# Minibinder designs against a TNT antitoxin family protein from Mycobacteriaceae

Target sequence: MSKPPTLSADVTGWARTAHYVTLIADDGDIQLRSETGTPTGYYIRRRGSDRLELTQTDDGDTEQPLLFVADIEVLERYLIGLFVL

Starting binder, the first incumbent: SIIESYLSVVEEIYDELKSLAKKKDYKKILELLKEYKGDNGEVPKLGGKLPVLAKAIKALENSKDEKEKEKIVNKLVSQFAIMRKKLKAPRNQ

Co-folded model of the target and the binder:
């Protein structure tokens, strides 16, 4: 039995300071969507049994991979940096 | 918290970056950025592919003269000041 990946409240709150809301699909995929009209969005997906993928889209177009890691903490630190500016 | 841990690293870099910028020691600035970008090992200090560090490293490596390097470093110092301020701010409604 494996746990689905989830973002901590610290990180989802951090994304909110950059005006990104966190949406969770029924299958557990996570979307970070701008609420200010910026075209950039992000998806987080479990890939295989033990990997997480972060992708970026602009204007809802083809996703570009940004990060492919096993450790949720590495993903979370990346997100902190992504939204800090 | 993970935010406080991240802030601690940002403060460490900010302090050293300001000192090196006053000295115009661009070689050591580049070394500093590469150290904290975190491509070494499995757990980078700032999460690895941090765009602000990667962009600054690429810009410094491609810069042609000291005036261009100074502009890059001044922007980077400003970016770290903003990062530090935002990471320290209390949550507002």
């Amino acid at each position: 039995m494996s746990k689905p990946p989830t973002l901590s409240a610290d990180v989802t709150g951090w994304a909110r300071t950059a005006h990104y809301v966190t949406l969770i699909a029924d299958d557990g995929d996570i979307q970070l969507r701008s609420e200010t009209g910026t075209p950039t969005g992000y998806y987080i997906r479990r890939r295989g049994s033990d990997r997480l993928e972060l992708t970026q889209t602009d204007d809802g177009d083809t996703e570009q991979p940004l990060l492919f890691v096993a450790d949720i903490e590495v993903l979370e630190r990346y997100l902190i940096g992504l939204f800090v500016l | 918290s993970i935010i406080e841990s991240y802030l601690s690293v940002v403060e460490e870099i900010y302090d050293e970056l300001k000192s090196l910028a006053k000295k115009k020691d661009y070689k050591k600035i580049l070394e500093l950025l590469k150290e904290y970008k975190g491509d070494n090992g499995e757990v980078p200090k700032l999460g690895g592919k941090l765009p602000v560090l990667a962009k600054a490293i690429k810009a410094l490596e491609n810069s042609k003269d000291e005036k261009e390097k100074e502009k890059i470093v001044n922007k980077l110092v400003s970016q770290f000041a903003i990062m530090r301020k935002k990471l320290k701010a209390p949550r507002n409604q």

All structures and outcomes below are computed, not measured: they are a structural model's predictions, plausible but untested in the laboratory.

## 1. R91K

The swap R91K, near the end of the binder's helix 4, makes computed binding go down, so the starting binder remains the incumbent. Its Arg91 packs against the target's Trp14, while Lys91 makes no lasting contact with the target. Elsewhere, the binder's Leu50 loses its packing on the target's Gly81. Lysine keeps the positive charge but not arginine's broad, flat end group, which probably suits the face of a tryptophan better.

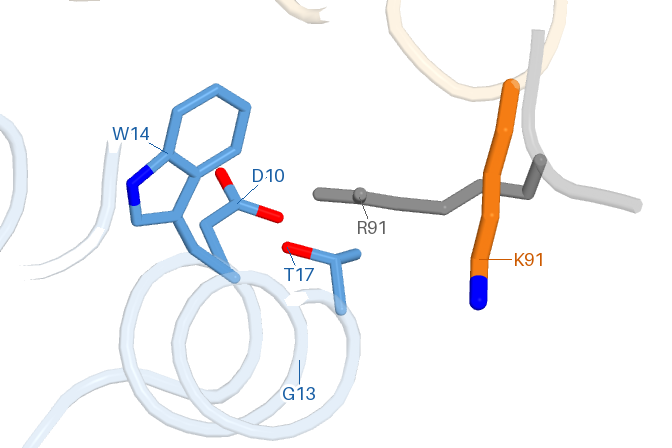
Close-up of R91K, with the old side chain in gray, the new one in orange and the target's Asp10, Gly13, Trp14 and Thr17 in blue. Here and below, any dashes link polar atoms that lie close in one sampled model; the text counts only contacts that most of the models share.

## 2. E42D

With E42D, in a loop of the binder, the modelled interaction gets much weaker, and the incumbent stays. Glu42 has no lasting contact with the target to lose. With Asp42, however, the model no longer settles on a reliable placement of the binder, so no new contacts can be read. The swap keeps the negative charge and shortens the side chain slightly; nothing in the contacts explains so large a drop.

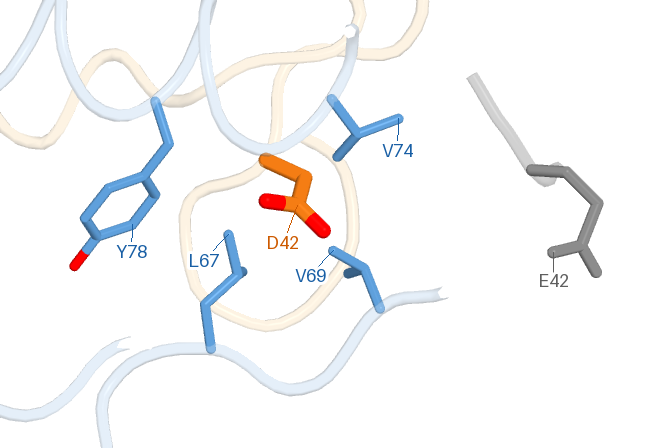
Close-up of E42D, with the variant laid onto the incumbent's pose and the target's Leu67, Val69, Val74 and Tyr78 drawn.

## 3. R91Y

R91Y returns to the end of helix 4 and is expected to reduce affinity sharply; the incumbent is unchanged. Arg91 again gives up its packing on the target's Trp14, this time for an aromatic ring, and the model finds no dependable placement for the resulting binder. Tyrosine offers a flat surface but no positive charge, and lysine offers the charge without the flat surface. Arginine has both, which may be why neither replacement serves here.

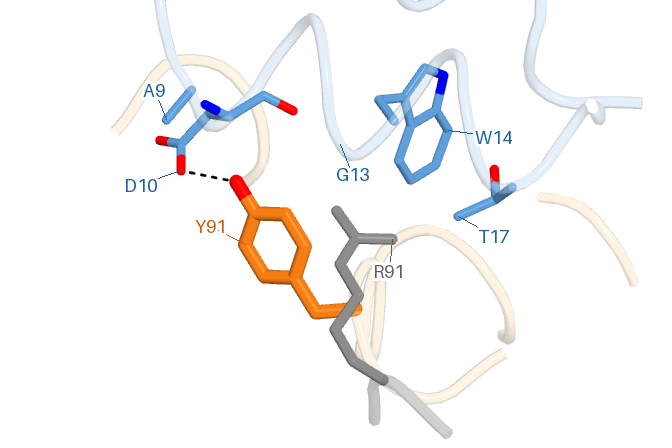
Close-up of R91Y, with the target's Ala9, Asp10, Gly13, Trp14 and Thr17 drawn.

## 4. P90F

P90F, one position earlier on helix 4, makes computed binding go up, and this design becomes the new incumbent. Pro90 has no lasting contact with the target. Phe90 packs on the target's Asp10, Gly13, Trp14 and Thr17, and the binder's Ile3 also gains packing on Asp10. The likely benefit is a large, nonpolar aromatic ring covering a surface that proline leaves empty.

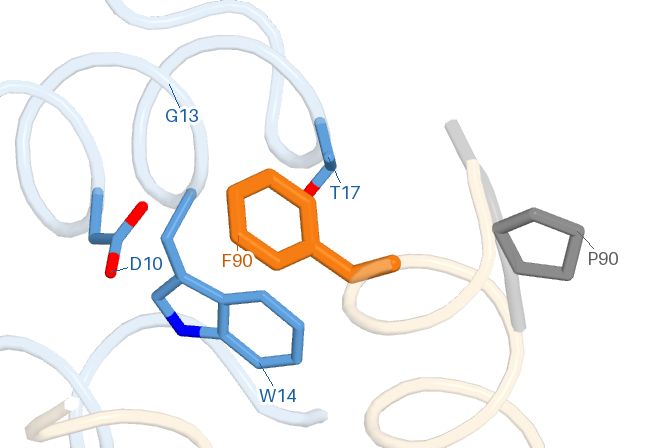
Close-up of P90F, with the old binder laid onto the new pose and the target's Asp10, Gly13, Trp14 and Thr17 drawn.

## 5. I2L

I2L, at the start of the binder's helix 1, leaves computed binding about level, and the incumbent is kept. Ile2 packs on the target's Glu73, Glu76, Arg77 and Ile80. Leu2 holds on to all of these except Glu73, while the binder's Ser5 loses its hydrogen bond to Arg77. Leucine is as large and as nonpolar as isoleucine, which probably explains why the exchange costs so little.

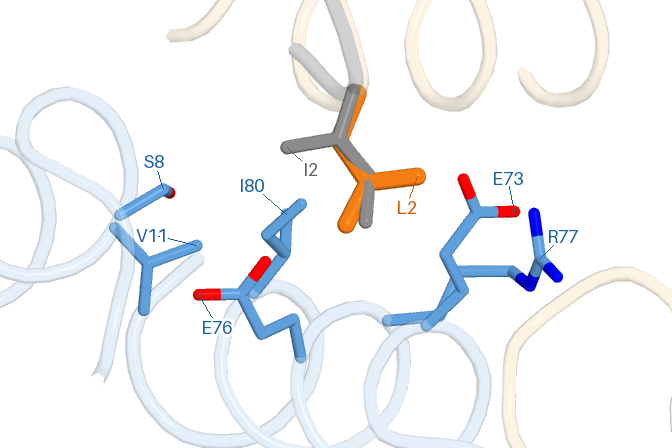
Close-up of I2L, with the target's Ser8, Val11, Glu73, Glu76, Arg77 and Ile80 drawn.

## 6. E66D

E66D, on helix 4, brings no real change in the modelled interaction, so the incumbent carries on. Neither Glu66 nor Asp66 has a lasting contact with the target, and no other contact shifts. A small change that keeps the charge, at a position away from the interface, would be expected to matter little.

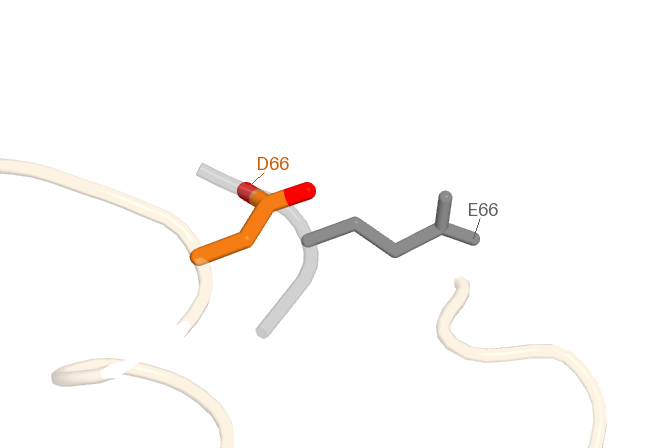
Close-up of E66D, where no target residue is close enough to be drawn.

## 7. F90M

F90M replaces the incumbent's new aromatic residue, and the modelled interaction gets far weaker; Phe90 is retained. Met90 still packs on the target's Gly13 and Trp14 but loses Asp10 and Thr17. The damage spreads: the binder's Ile2 and Ile3 both lose the target's Ile80, and Leu87 loses Val84. Methionine is nonpolar but has no ring, so it is probably a poor stand-in for phenylalanine beside Trp14.

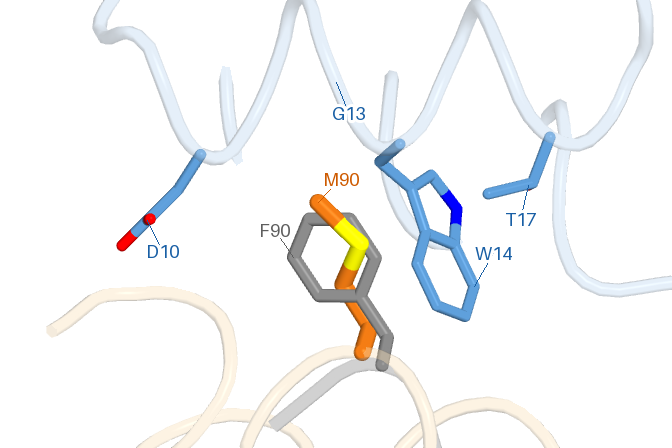
Close-up of F90M, with the target's Asp10, Gly13, Trp14 and Thr17 drawn.

## 8. S19E

S19E, on helix 1, is predicted to leave affinity roughly where it was, and the incumbent stays in place. Neither Ser19 nor Glu19 has a lasting contact with the target. The one recorded difference is elsewhere, where the binder's Lys86 gains packing on the target's Val84. The position seems too far from the target for its added negative charge to count for much.

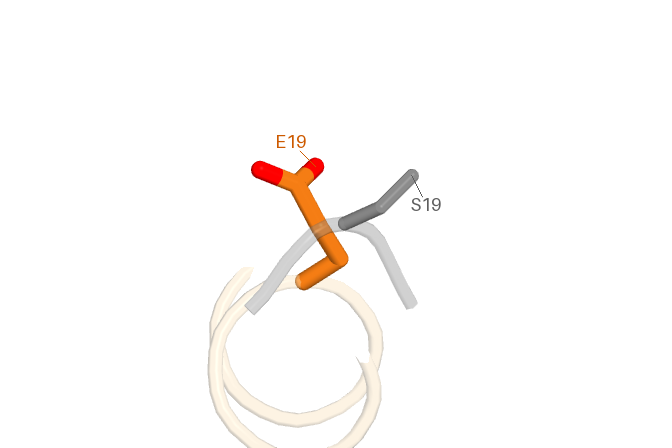
Close-up of S19E, where no target residue is close enough to be drawn.

## 9. I2M

I2M is expected to reduce affinity, so Ile2 remains in the incumbent. Met2 keeps every contact of Ile2, with the target's Glu73, Glu76, Arg77 and Ile80. Around it, the binder's Ile3 loses Asp10, Ser5 loses its hydrogen bond to Arg77 and Leu50 loses Gly81. Lys86 gains packing on Trp14 and hydrogen bonds to Thr17 and to the backbone of Phe83. This mixed picture doesn't settle the cause, though methionine's greater flexibility may contribute.

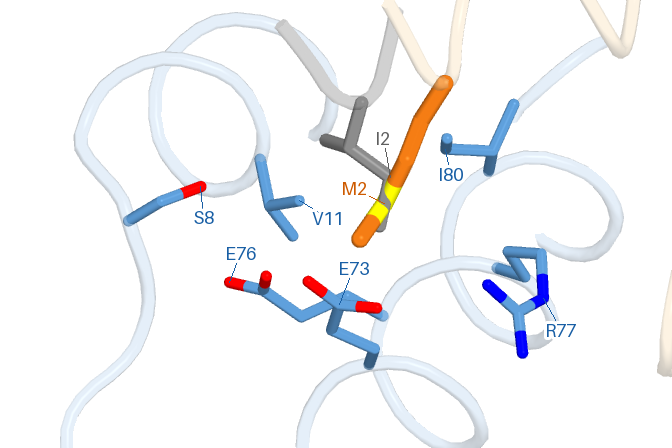
Close-up of I2M, with the target's Ser8, Val11, Glu73, Glu76, Arg77 and Ile80 drawn.

## 10. Y6R

Y6R, on helix 1, sends computed binding down steeply, and the incumbent holds. Tyr6 packs on the target's Arg77, Ile80 and Gly81. With Arg6 the model gives no trustworthy placement, so the fate of those contacts is unknown. A plausible reason is that the swap brings a second positive charge towards the target's Arg77 and removes an aromatic ring from the neighbourhood of Ile80.

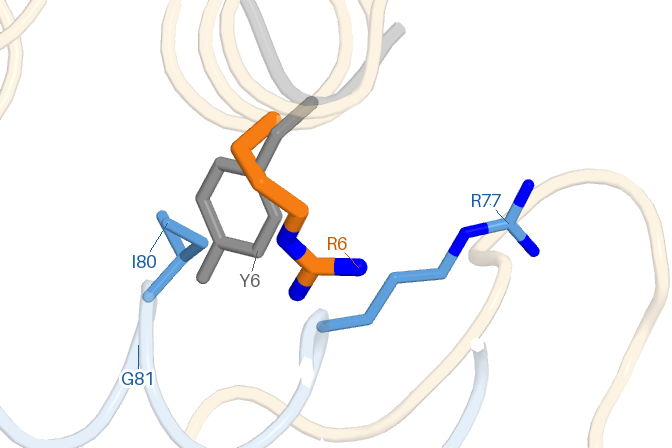
Close-up of Y6R, with the target's Arg77, Ile80 and Gly81 drawn.

## 11. F90H

F90H makes the modelled interaction weaker, and the incumbent keeps Phe90. His90 still packs on the target's Trp14 but no longer on Asp10, Gly13 or Thr17. Histidine is aromatic, yet its ring is smaller and more polar than phenylalanine's, which probably leaves this surface less well covered.

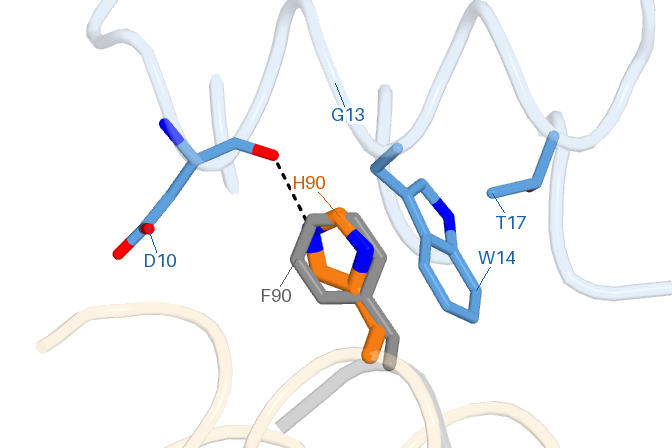
Close-up of F90H, with the target's Asp10, Gly13, Trp14 and Thr17 drawn.

## 12. M83W

M83W, on helix 4, leaves computed binding essentially unchanged, and the incumbent is not replaced. Met83 and Trp83 both pack on the target's Val84 and Leu85. At a distance, the binder's Gly48 gains a backbone-to-backbone hydrogen bond with Tyr78, and Lys49 gains a hydrogen bond to Gln56 and packing on Leu66. Against that, Ile2 loses Glu76 and Leu50 loses Gly81. Both side chains are large and mostly nonpolar, so either can plausibly serve here.

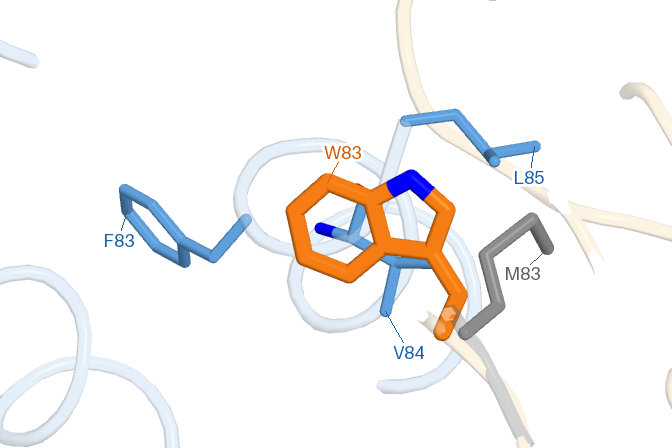
Close-up of M83W, with the target's Phe83, Val84 and Leu85 drawn.

## 13. V52A

V52A, on the binder's helix 3, produces little difference in predicted affinity, and the incumbent stands. Val52 packs on the target's Leu85; the smaller Ala52 doesn't reach it steadily. The binder's Ile82 also loses Leu85, and Leu50 loses Gly81. Since these losses carry no clear predicted cost, the contacts at this edge probably contribute little.

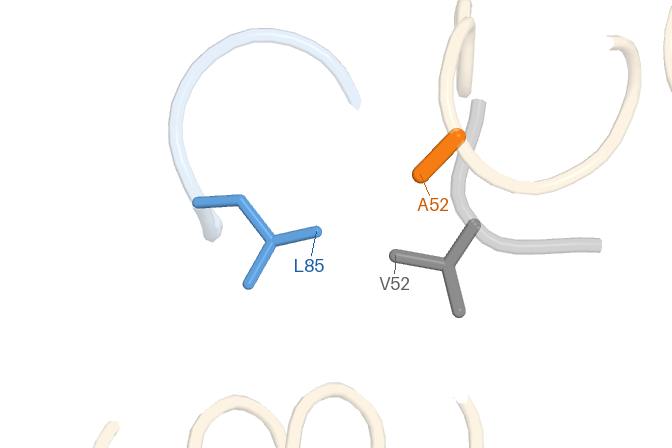
Close-up of V52A, with the target's Leu85 drawn.

## 14. K49A

K49A, at the start of helix 3, is expected to enhance affinity, and the design takes over as the incumbent, now carrying both Phe90 and Ala49. Lys49 packs on the target's Tyr78. Ala49 instead packs on Gly81 and forms a backbone-to-backbone hydrogen bond with it, while the neighbouring Gly48 gains one with Tyr78. Leu50 loses its packing on Gly81. A small, uncharged side chain probably lets the two backbones come closer than a long lysine does.

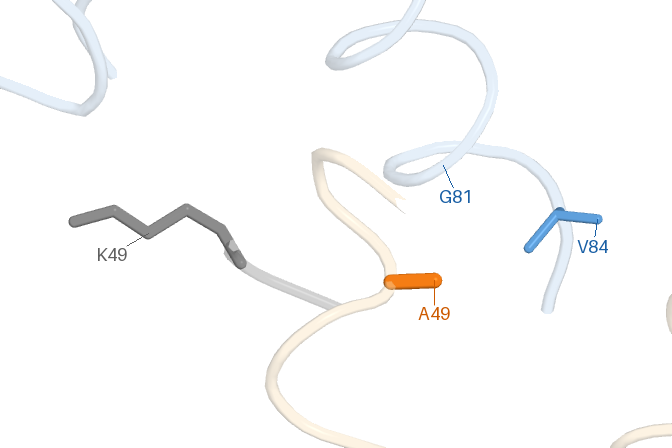
Close-up of K49A, with the old binder laid onto the new pose and the target's Gly81 and Val84 drawn.

## 15. F90I

F90I makes computed binding fall a long way, leaving the incumbent as it was. Ile90 packs on the target's Trp14 and Thr17 but gives up Asp10 and Gly13, and the binder's Ile3 also loses Asp10. Isoleucine is nonpolar but not aromatic, so, as with methionine, greasiness alone seems insufficient here.

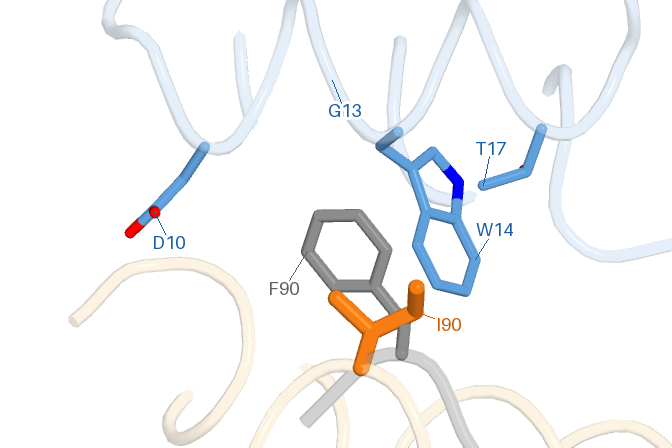
Close-up of F90I, with the target's Asp10, Gly13, Trp14 and Thr17 drawn.

## 16. F90Y

F90Y keeps the modelled interaction at about the same strength, and the incumbent retains Phe90. Tyr90 still packs on the target's Gly13, Trp14 and Thr17. Its packing on Asp10 gives way to side-chain hydrogen bonds to the backbone of Asp10 and Trp14. Tyrosine preserves the large aromatic ring, and its new hydrogen bonds bring no clear predicted gain.

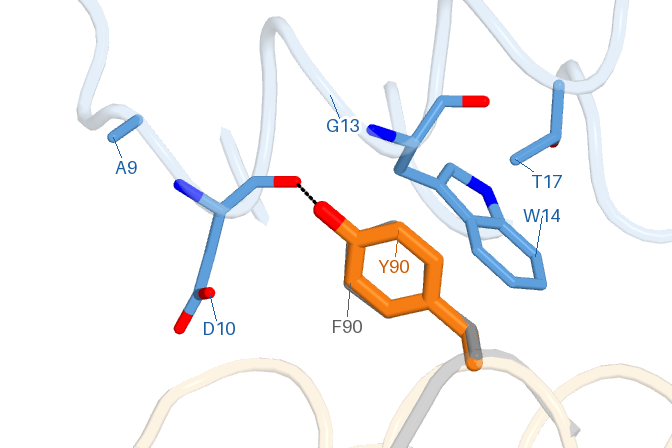
Close-up of F90Y, with the target's Ala9, Asp10, Gly13, Trp14 and Thr17 drawn.

## 17. G47F

G47F, in the loop before helix 3, makes computed binding go down, and the incumbent survives. Gly47 only grazes the target's Arg77 and Tyr78, whereas Phe47 packs on Leu67, Val74 and Tyr78. The binder's Lys86 also gains a hydrogen bond to the backbone of Val84. But Gly48 loses its backbone-to-backbone hydrogen bond with Tyr78, perhaps because the bulky ring shifts the loop. More packing here doesn't mean stronger predicted binding.

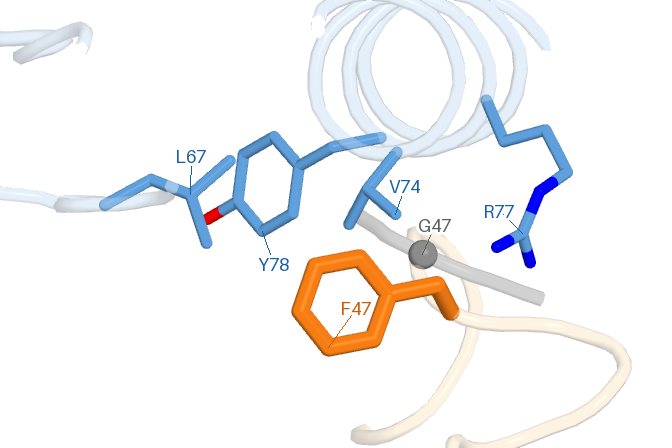
Close-up of G47F, with the target's Leu67, Val74, Arg77 and Tyr78 drawn.

## The final design

The best design is the last incumbent, which combines P90F + K49A. Its computed binding is far stronger than the starting binder's, and its predicted interface is confident.

Final sequence: SIIESYLSVVEEIYDELKSLAKKKDYKKILELLKEYKGDNGEVPKLGGALPVLAKAIKALENSKDEKEKEKIVNKLVSQFAIMRKKLKAFRNQ

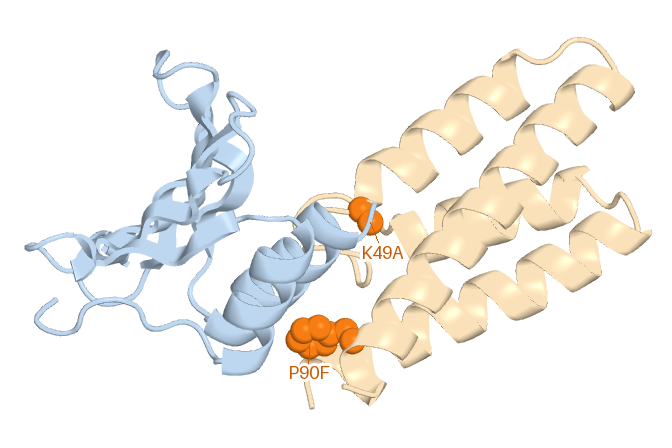
The whole final complex, with the target in pale blue, the binder in pale orange and the side chains that differ from the start as orange spheres.

## What this target wants from a binder

The predictions favor a large aromatic side chain at position 90, over the target's Asp10, Gly13, Trp14 and Thr17. Phenylalanine and tyrosine do about equally well; histidine is weaker, and methionine and isoleucine are much weaker. Next to it, arginine is favored over lysine or tyrosine at position 91, although those swaps were tried only while position 90 was proline.

On helix 1, position 2 suits a branched, nonpolar side chain: isoleucine or leucine rather than methionine. Tyrosine is favored at position 6, and arginine should be avoided there, close to the target's Arg77.

Where helix 3 begins, the predictions favor compactness. Alanine at 49 goes with backbone hydrogen bonding to Gly81 and Tyr78, and glycine at 47 is better than phenylalanine. Around the target's Leu85 there is more freedom, since V52A and M83W each leave the prediction about level. Glu42 is best left alone, even though its contacts don't show why.